The target is a BrnT family toxin from Candidatus Roizmanbacteria.

Target sequence: MKRLIWDDINREHIKKHGVRVKEVNEAYLNKKLVSLSYLRRIKILGTTNKGRLLAIIISQNYCVVTARDMSRKERTKYYEKFKTD

Starting nanobody, numbered sequentially along the chain: QVQLQESGGGLVQTGGSLRLSCKASGRTSDIEVMAWSRQAPGKQREFVASIYVGNSKTYYSGSVKGRFTVSRDNAKETVYLQMNDLKPEDSAVYYCAAITQERRGRRVYVDVYWGRGTQVTVSS

This is the structural model for those sequences.
């Protein structure tokens, strides 16, 4: 699995969405839905250990671009794939 | 580099108990979190439990809360999963995982390492 890359800029950026580095790392570890997004970014829809549903956007080099709560459409897609509990 | 080795899986009856172990070796000082996940045939891998090395905080999925306990032996670099009141739906391959953080200047590199898994089968 490719390493996730953090720097001061992306750590600070995700704070604007109320997202912690710890939560992104958890969602990356846990089972997730991965797709190509706008501008050839990679979108990861994943769940934190506490059940928070995150959308994580990374570059193709796996540097974090942003992270935020999933939209309604994203949650629907995620639940359709992984809501077997 | 971190290597993870699970043990303790097996066949157990409904209502029974098992204790899984996961030994970490290699660059274990970079480990921030150790976790258990599981995968049943035809299903996606799902989170089970985790423990944070620095503060020993634990987290559980709703399906195992109250029945499973994760713990860590600091001296042995080993994480345990005590599984009580086992149900047939707990049958799966259980994987140990570690999240590492390596600081290189102003960048932090996060890696995830997985063990090979250990089979747990709960019969009715």
């Amino acid at each position: 699995m490719k390493r996730l890359i953090w720097d001061d800029i992306n750590r600070e950026h995700i704070k604007k969405h109320g997202v912690r580095v710890k939560e992104v790392n958890e969602a990356y570890l846990n089972k997730k839905l991965v797709s190509l997004s706008y501008l050839r970014r990679i979108k990861i829809l994943g769940t934190t250990n506490k059940g928070r549903l995150l959308a994580i956007i990374i570059s193709q080099n796996y540097c974090v671009v942003t992270a935020r709560d999933m939209s309604r459409k994203e949650r629907t897609k995620y639940y359709e794939k992984f809501k077997t509990d | 580099q971190v290597q993870l080795q699970e043990s303790g899986g097996g066949l157990v009856q409904t209502g029974g108990s098992l204790r899984l172990s996961c030994k970490a070796s290699g660059r274990t000082s970079d480990i921030e979190v150790m976790a258990w996940s599981r995968q049943a045939p035809g299903k996606q891998r799902e989170f089970v439990a985790s423990i944070y090395v620095g503060n020993s905080k634990t987290y559980y999925s709703g399906s195992v809360k109250g029945r499973f306990t994760v713990s860590r032996d600091n001296a042995k670099e080993t994480v345990y999963l005590q599984m009580n009141d086992l149900k047939p739906e707990d049958s799966a391959v259980y994987y140990c995982a570690a999240i590492t953080q390596e600081r290189r200047g102003r960048r932090v590199y996060v890696d995830v390492y997985w063990g090979r898994g250990t089979q747990v089968t709960v019969s009715s």

All structures and binding effects here are computed, and only experiments could confirm them.

## Round 1: R106L

Arg106, in the binder's CDR3, forms a salt bridge with target Asp8. With leucine in its place, computed binding goes down sharply. No reliable bound structure emerges, probably because leucine offers the aspartate no positive charge.

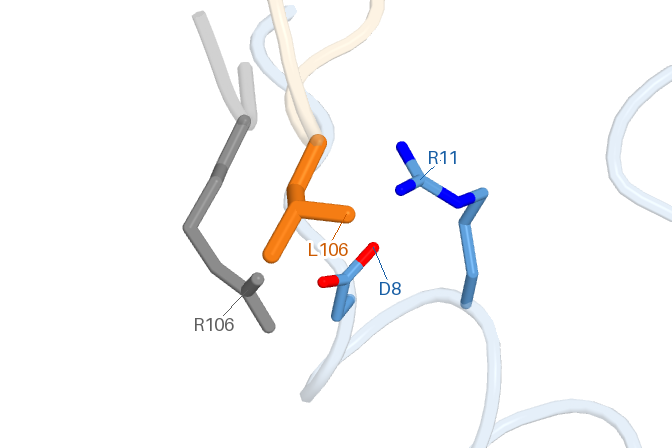
R106L is overlaid on the earlier pose, with the old side chain gray, the new one orange and target Asp8 and Arg11 blue. The close-ups each come from a single predicted structure, whose polar contacts are dashed; the text counts only contacts that most of the models share.

## Round 2: D111E

CDR3 residue Asp111 lies against target Arg3 and forms a salt bridge with it. The glutamate variant is expected to be a weaker binder, and its placement is uncertain. The charge is unchanged, so the extra methylene may put the carboxylate out of position.

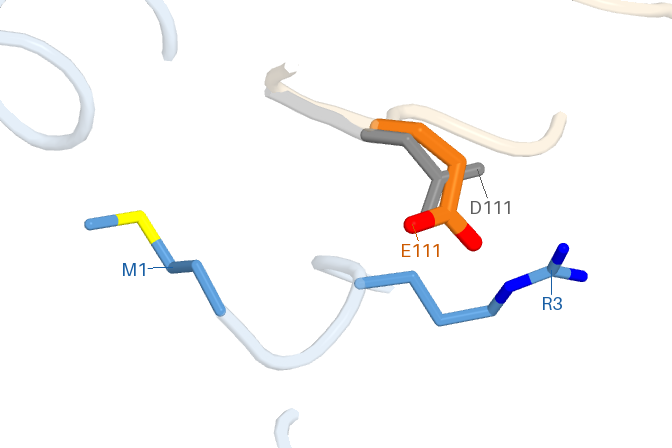
D111E is shown on the earlier pose with target Met1 and Arg3.

## Round 3: I99D

Ile99 of CDR3 rests on Leu29 in a target helix. Aspartate here sends computed binding steeply down, with no dependable docking. The replacement likely gives up a hydrophobic contact and puts a charge beside a nonpolar side chain.

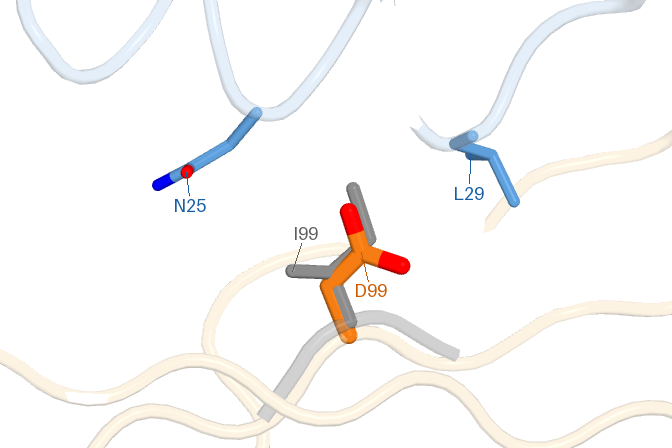
I99D is overlaid on the earlier pose near target Asn25 and Leu29.

## Round 4: R107Y

Arg107, also in CDR3, leans on Ile5 in a target strand. The tyrosine variant is expected to be a much weaker binder and finds no convincing position. A rigid ring may fit poorly where arginine can bend, and the lost charge could also matter.

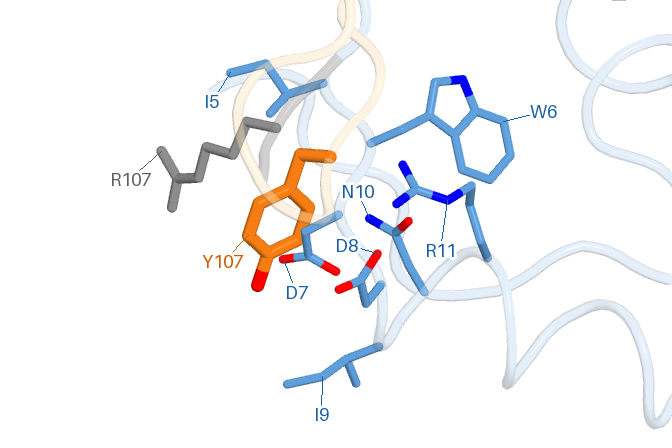
R107Y appears on the earlier pose beside target residues Ile5 through Arg11.

## Round 5: Y52I

In CDR2, Tyr52 lies against target Lys22 and hydrogen-bonds to target Glu26. Computed binding goes down heavily with isoleucine, and the complex cannot be modelled reliably. The shorter side chain has no hydroxyl, so it presumably leaves Glu26 without this partner.

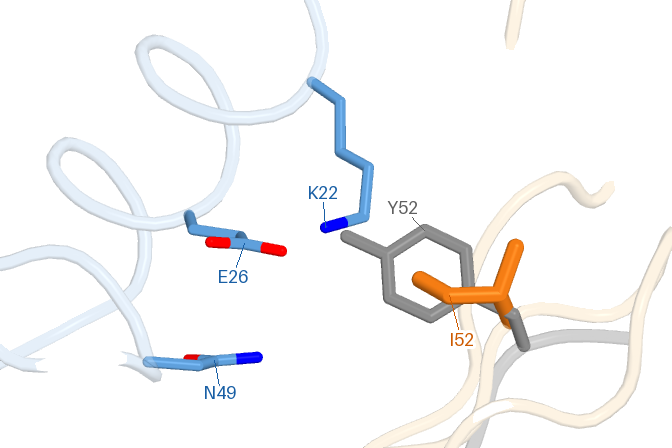
Y52I is shown with target Lys22, Glu26 and Asn49.

## Round 6: D111P

This replacement returns to the binder's Asp111, the salt-bridge partner of target Arg3. With proline, the nanobody is expected to be a far weaker binder, and no trustworthy pose results. Proline removes the charge and constrains the backbone, which may explain why it fares worse than glutamate.

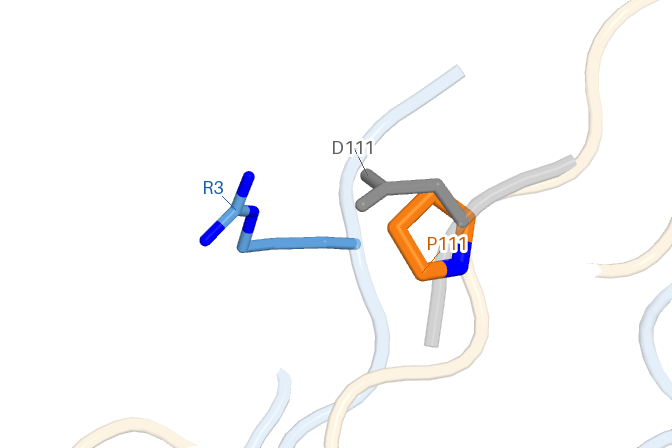
D111P is overlaid on the earlier pose next to target Arg3.

## Round 7: Y109R

Tyr109 in CDR3 covers target Arg3 and Ile5. Arginine takes computed binding a long way down and leaves the binding mode unresolved. It probably loses the ring's snug fit while bringing a positive charge close to Arg3.

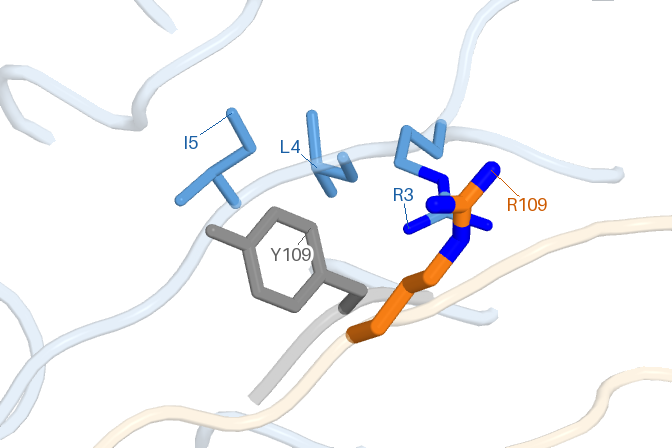
Y109R is drawn on the earlier pose with target Arg3, Leu4 and Ile5.

## Round 8: K57I

Lys57 sits in CDR2 and makes no lasting contact with the target. With isoleucine, computed binding goes up, and this design replaces the starting one as the running best. Ile57 has no regular target partner either, so the contacts do not explain the gain. An indirect effect on loop shape or overall charge is possible.

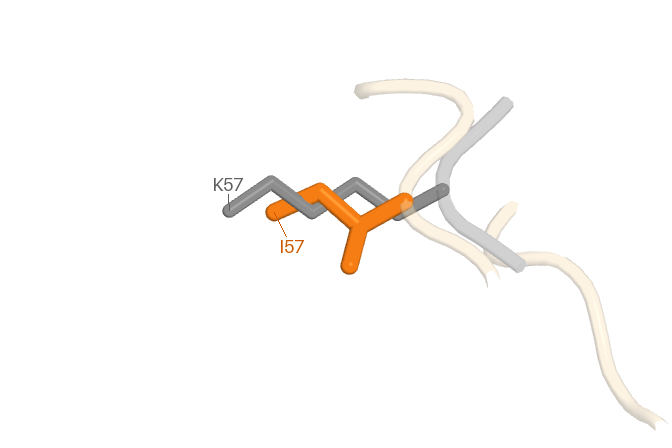
K57I is shown alone, with no target residue near enough to draw.

## Round 9: Y109W

The binder's Tyr109, which lies over target Arg3 and Ile5, now becomes tryptophan. The variant is expected to be a much weaker binder than the running best, with no credible docked structure. Taken with the arginine result, this suggests that the site depends on tyrosine's particular size and shape, and that being aromatic is not enough.

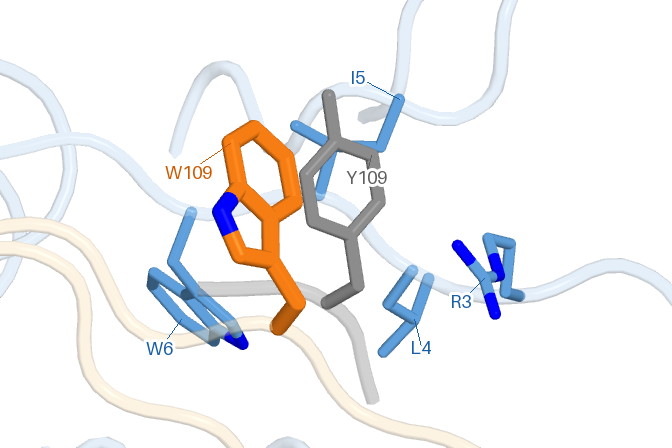
Y109W is overlaid on the earlier pose beside target Arg3, Leu4, Ile5 and Trp6.

## Round 10: V110H

Val110 of CDR3 makes a backbone-to-backbone hydrogen bond with target Leu4 and touches target Asn25. Computed binding goes down markedly with histidine, and no clear pose is found. A bulkier, more polar ring may crowd this spot and disturb the backbone pairing.

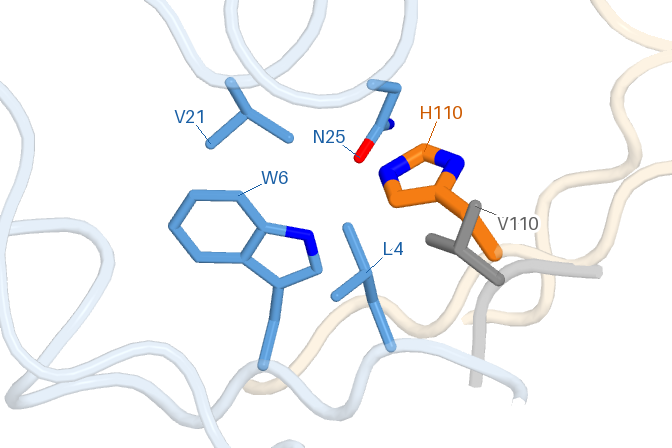
V110H appears on the earlier pose among target Leu4, Trp6, Val21 and Asn25.

## Round 11: Y52F

The binder's Tyr52 contacts target Lys22 and Glu26, and phenylalanine removes only its hydroxyl. This design is expected to be a far weaker binder, and its position on the target is uncertain. Both replacements at this site lack the hydroxyl, which points to the hydrogen bond with Glu26 as the likely requirement.

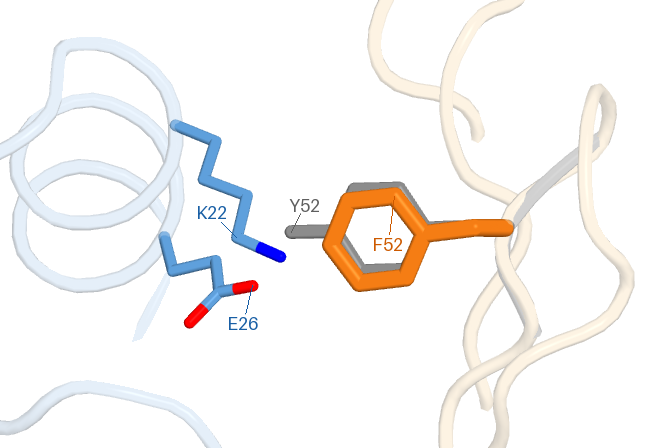
Y52F is overlaid on the earlier pose with target Lys22 and Glu26.

## Round 12: I99A

In the running best, Ile99 touches target Asn25 and Leu29. Trimming it to alanine makes computed binding go down. The nanobody adopts a different pose, with Ala99 against target Val34 and Leu36. As with aspartate, the loss of hydrophobic bulk at Leu29 seems to undermine the original arrangement.

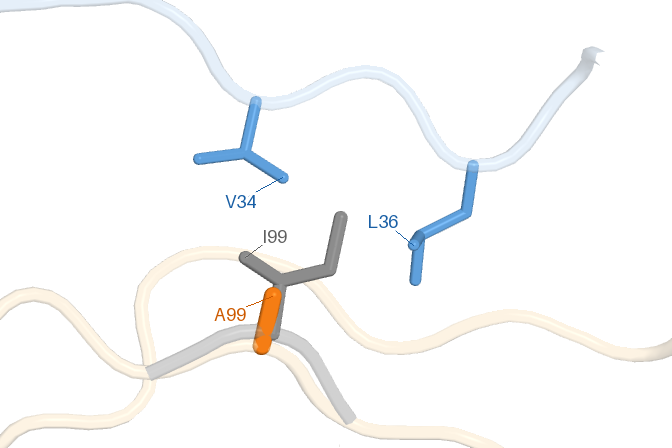
I99A is shown near target Val34 and Leu36, with the old binder overlaid on the new pose.

## Round 13: V112I

CDR3 residue Val112 nestles against target Met1, Tyr28 and Leu29. With isoleucine, the design is expected to be a much stronger binder and becomes the running best, carrying K57I/V112I. Ile112 touches the same residues, and the binder's Val110 gains a packing contact with target Leu4. The added carbon may improve the fit in this setting, though the contacts alone do not account for so large a gain.

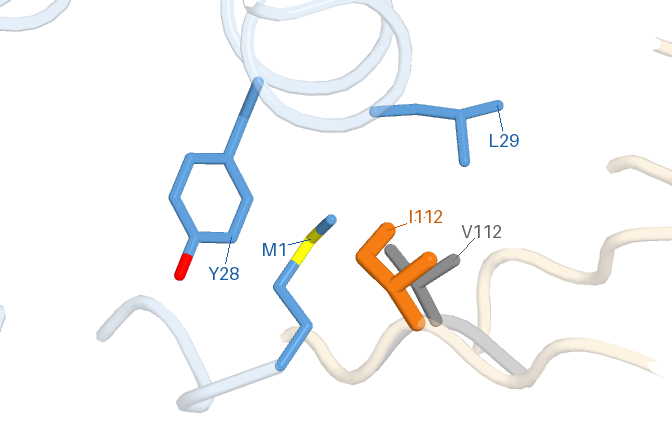
V112I is shown against target Met1, Tyr28 and Leu29.

## Round 14: I112W

The binder's new Ile112, in contact with target Met1, Tyr28 and Leu29, is replaced by tryptophan. Computed binding goes down sharply, and no reliable complex forms. This hydrophobic patch apparently has room for a small branched side chain but not for an indole ring.

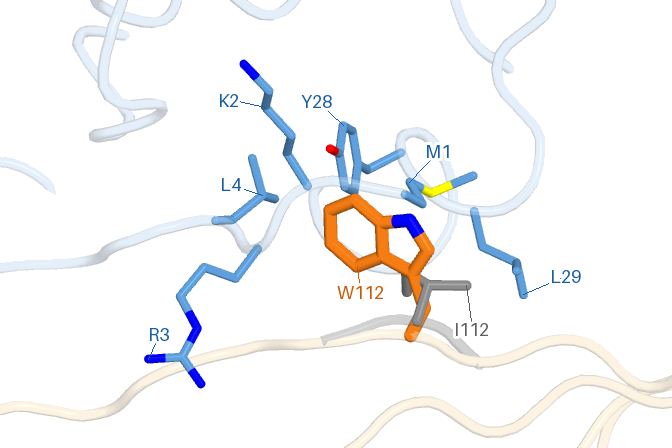
I112W is drawn on the earlier pose with target Met1 through Leu4, Tyr28 and Leu29.

## Round 15: V33M

Val33 in CDR1 has no consistent contact with the target. Methionine makes computed binding go up, so the running best now carries V33M/K57I/V112I. Met33 just grazes target Glu26, Leu29 and Asn49, while the binder's Val110 loses its packing against target Leu4. The longer, flexible side chain may fill a gap, but such light contacts are thin evidence.

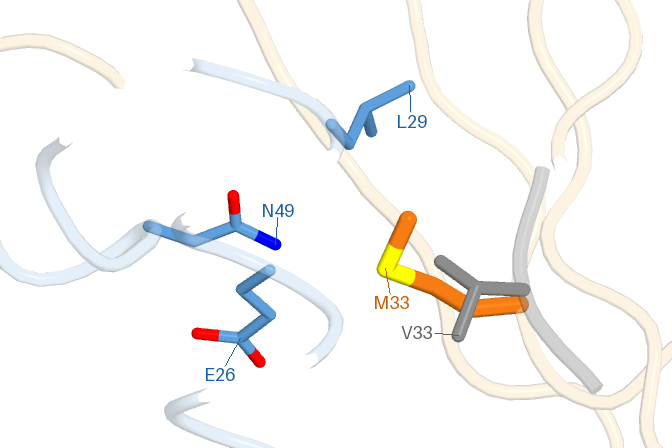
V33M is shown with target Glu26, Leu29 and Asn49.

## Round 16: E32W

Neighboring CDR1 residue Glu32 only brushes target Asn25. The tryptophan variant is expected to be a weaker binder. Trp32 does settle against target Lys22, so a new contact is no guarantee of a gain. Losing a negative charge near that lysine may cost more than the ring provides.

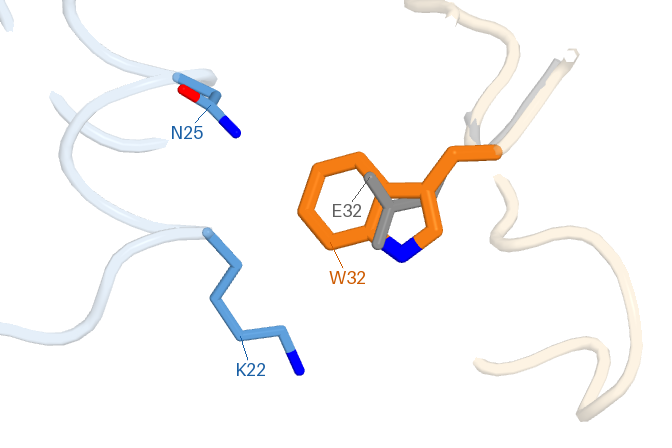
E32W appears beside target Lys22 and Asn25.

## Round 17: I112V

The binder's Ile112, still against target Met1, Tyr28 and Leu29, reverts to valine. Computed binding stays about the same, and the running best keeps isoleucine. Val112 touches Tyr28 and Leu29 but no longer Met1, while the binder's Ala97 gains contact with target Leu29. Isoleucine's earlier advantage thus seems to depend on context, perhaps because Met33 now helps support the same region.

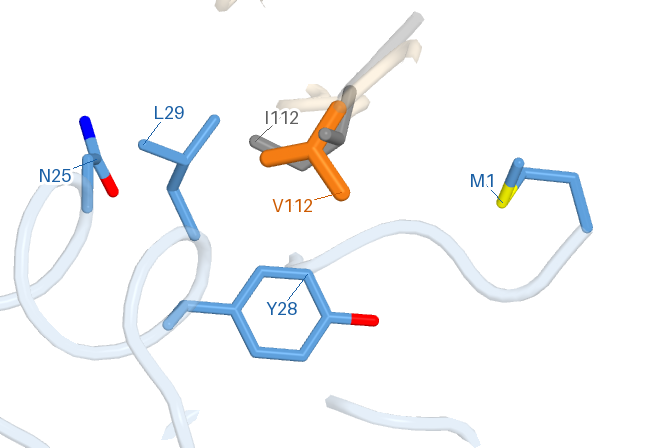
I112V is shown with target Met1, Asn25, Tyr28 and Leu29.

## Round 18: V110I

The binder's Val110 pairs with the backbone of target Leu4 and touches target Asn25. With isoleucine, computed binding is essentially unchanged, so valine stays. Ile110 keeps both interactions and also packs against target Leu4 and Trp6. Unlike histidine, a similar branched side chain appears to fit, though its added contacts bring no clear benefit.

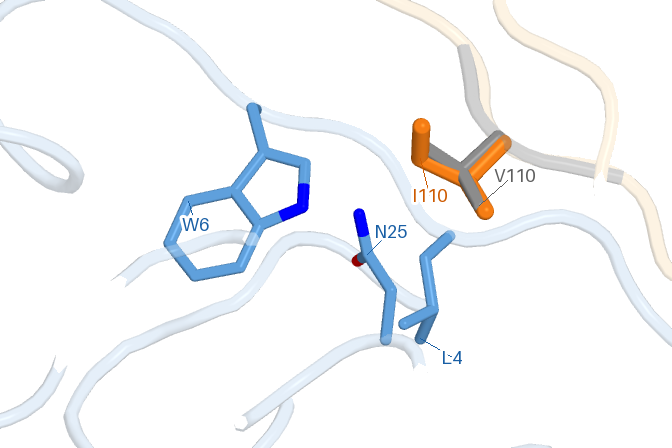
V110I is shown among target Leu4, Trp6 and Asn25.

## The resulting design

The best design overall is V33M/K57I/V112I. Its interface is modelled with confidence, and it is expected to be a much stronger binder than the starting nanobody.

Final sequence: QVQLQESGGGLVQTGGSLRLSCKASGRTSDIEMMAWSRQAPGKQREFVASIYVGNSITYYSGSVKGRFTVSRDNAKETVYLQMNDLKPEDSAVYYCAAITQERRGRRVYVDIYWGRGTQVTVSS

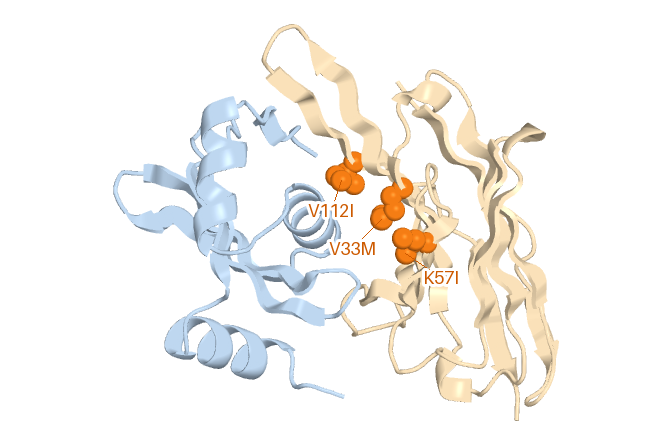
The whole final complex has the target in pale blue, the binder in pale orange and the replaced side chains as orange spheres.

## What this target wants

The predictions favor a CDR3 that runs along the target's N-terminal strand, with backbone hydrogen bonds from binder Val108 to target Trp6 and from binder Val110 to target Leu4. Along this stretch, they favor keeping the binder's Arg106 for target Asp8, Arg107 for Ile5, Tyr109 for Arg3 and Ile5, and Asp111 for Arg3. Binder position 110 accepts valine or isoleucine.

Around target Tyr28 and Leu29, they favor moderately sized hydrophobic side chains on the binder: isoleucine at 99, and isoleucine at 112, where valine does about as well once Met33 is present. In CDR2, Tyr52 appears to need its hydroxyl for target Glu26. The binder's Gln44, Arg45, Phe47, Ser50, Tyr59, Glu102 and Trp114 also contact the target, but their importance is untested. Met33 and Ile57 improve predicted binding with little or no direct contact.

The predictions argue against removing or lengthening the salt-bridging side chains tested, shrinking or charging binder position 99, and introducing large rings at 32, 107, 110 or 112. Even conservative replacements such as D111E, Y52F and Y109W lower computed binding, which suggests that this surface needs a close match in both shape and chemistry.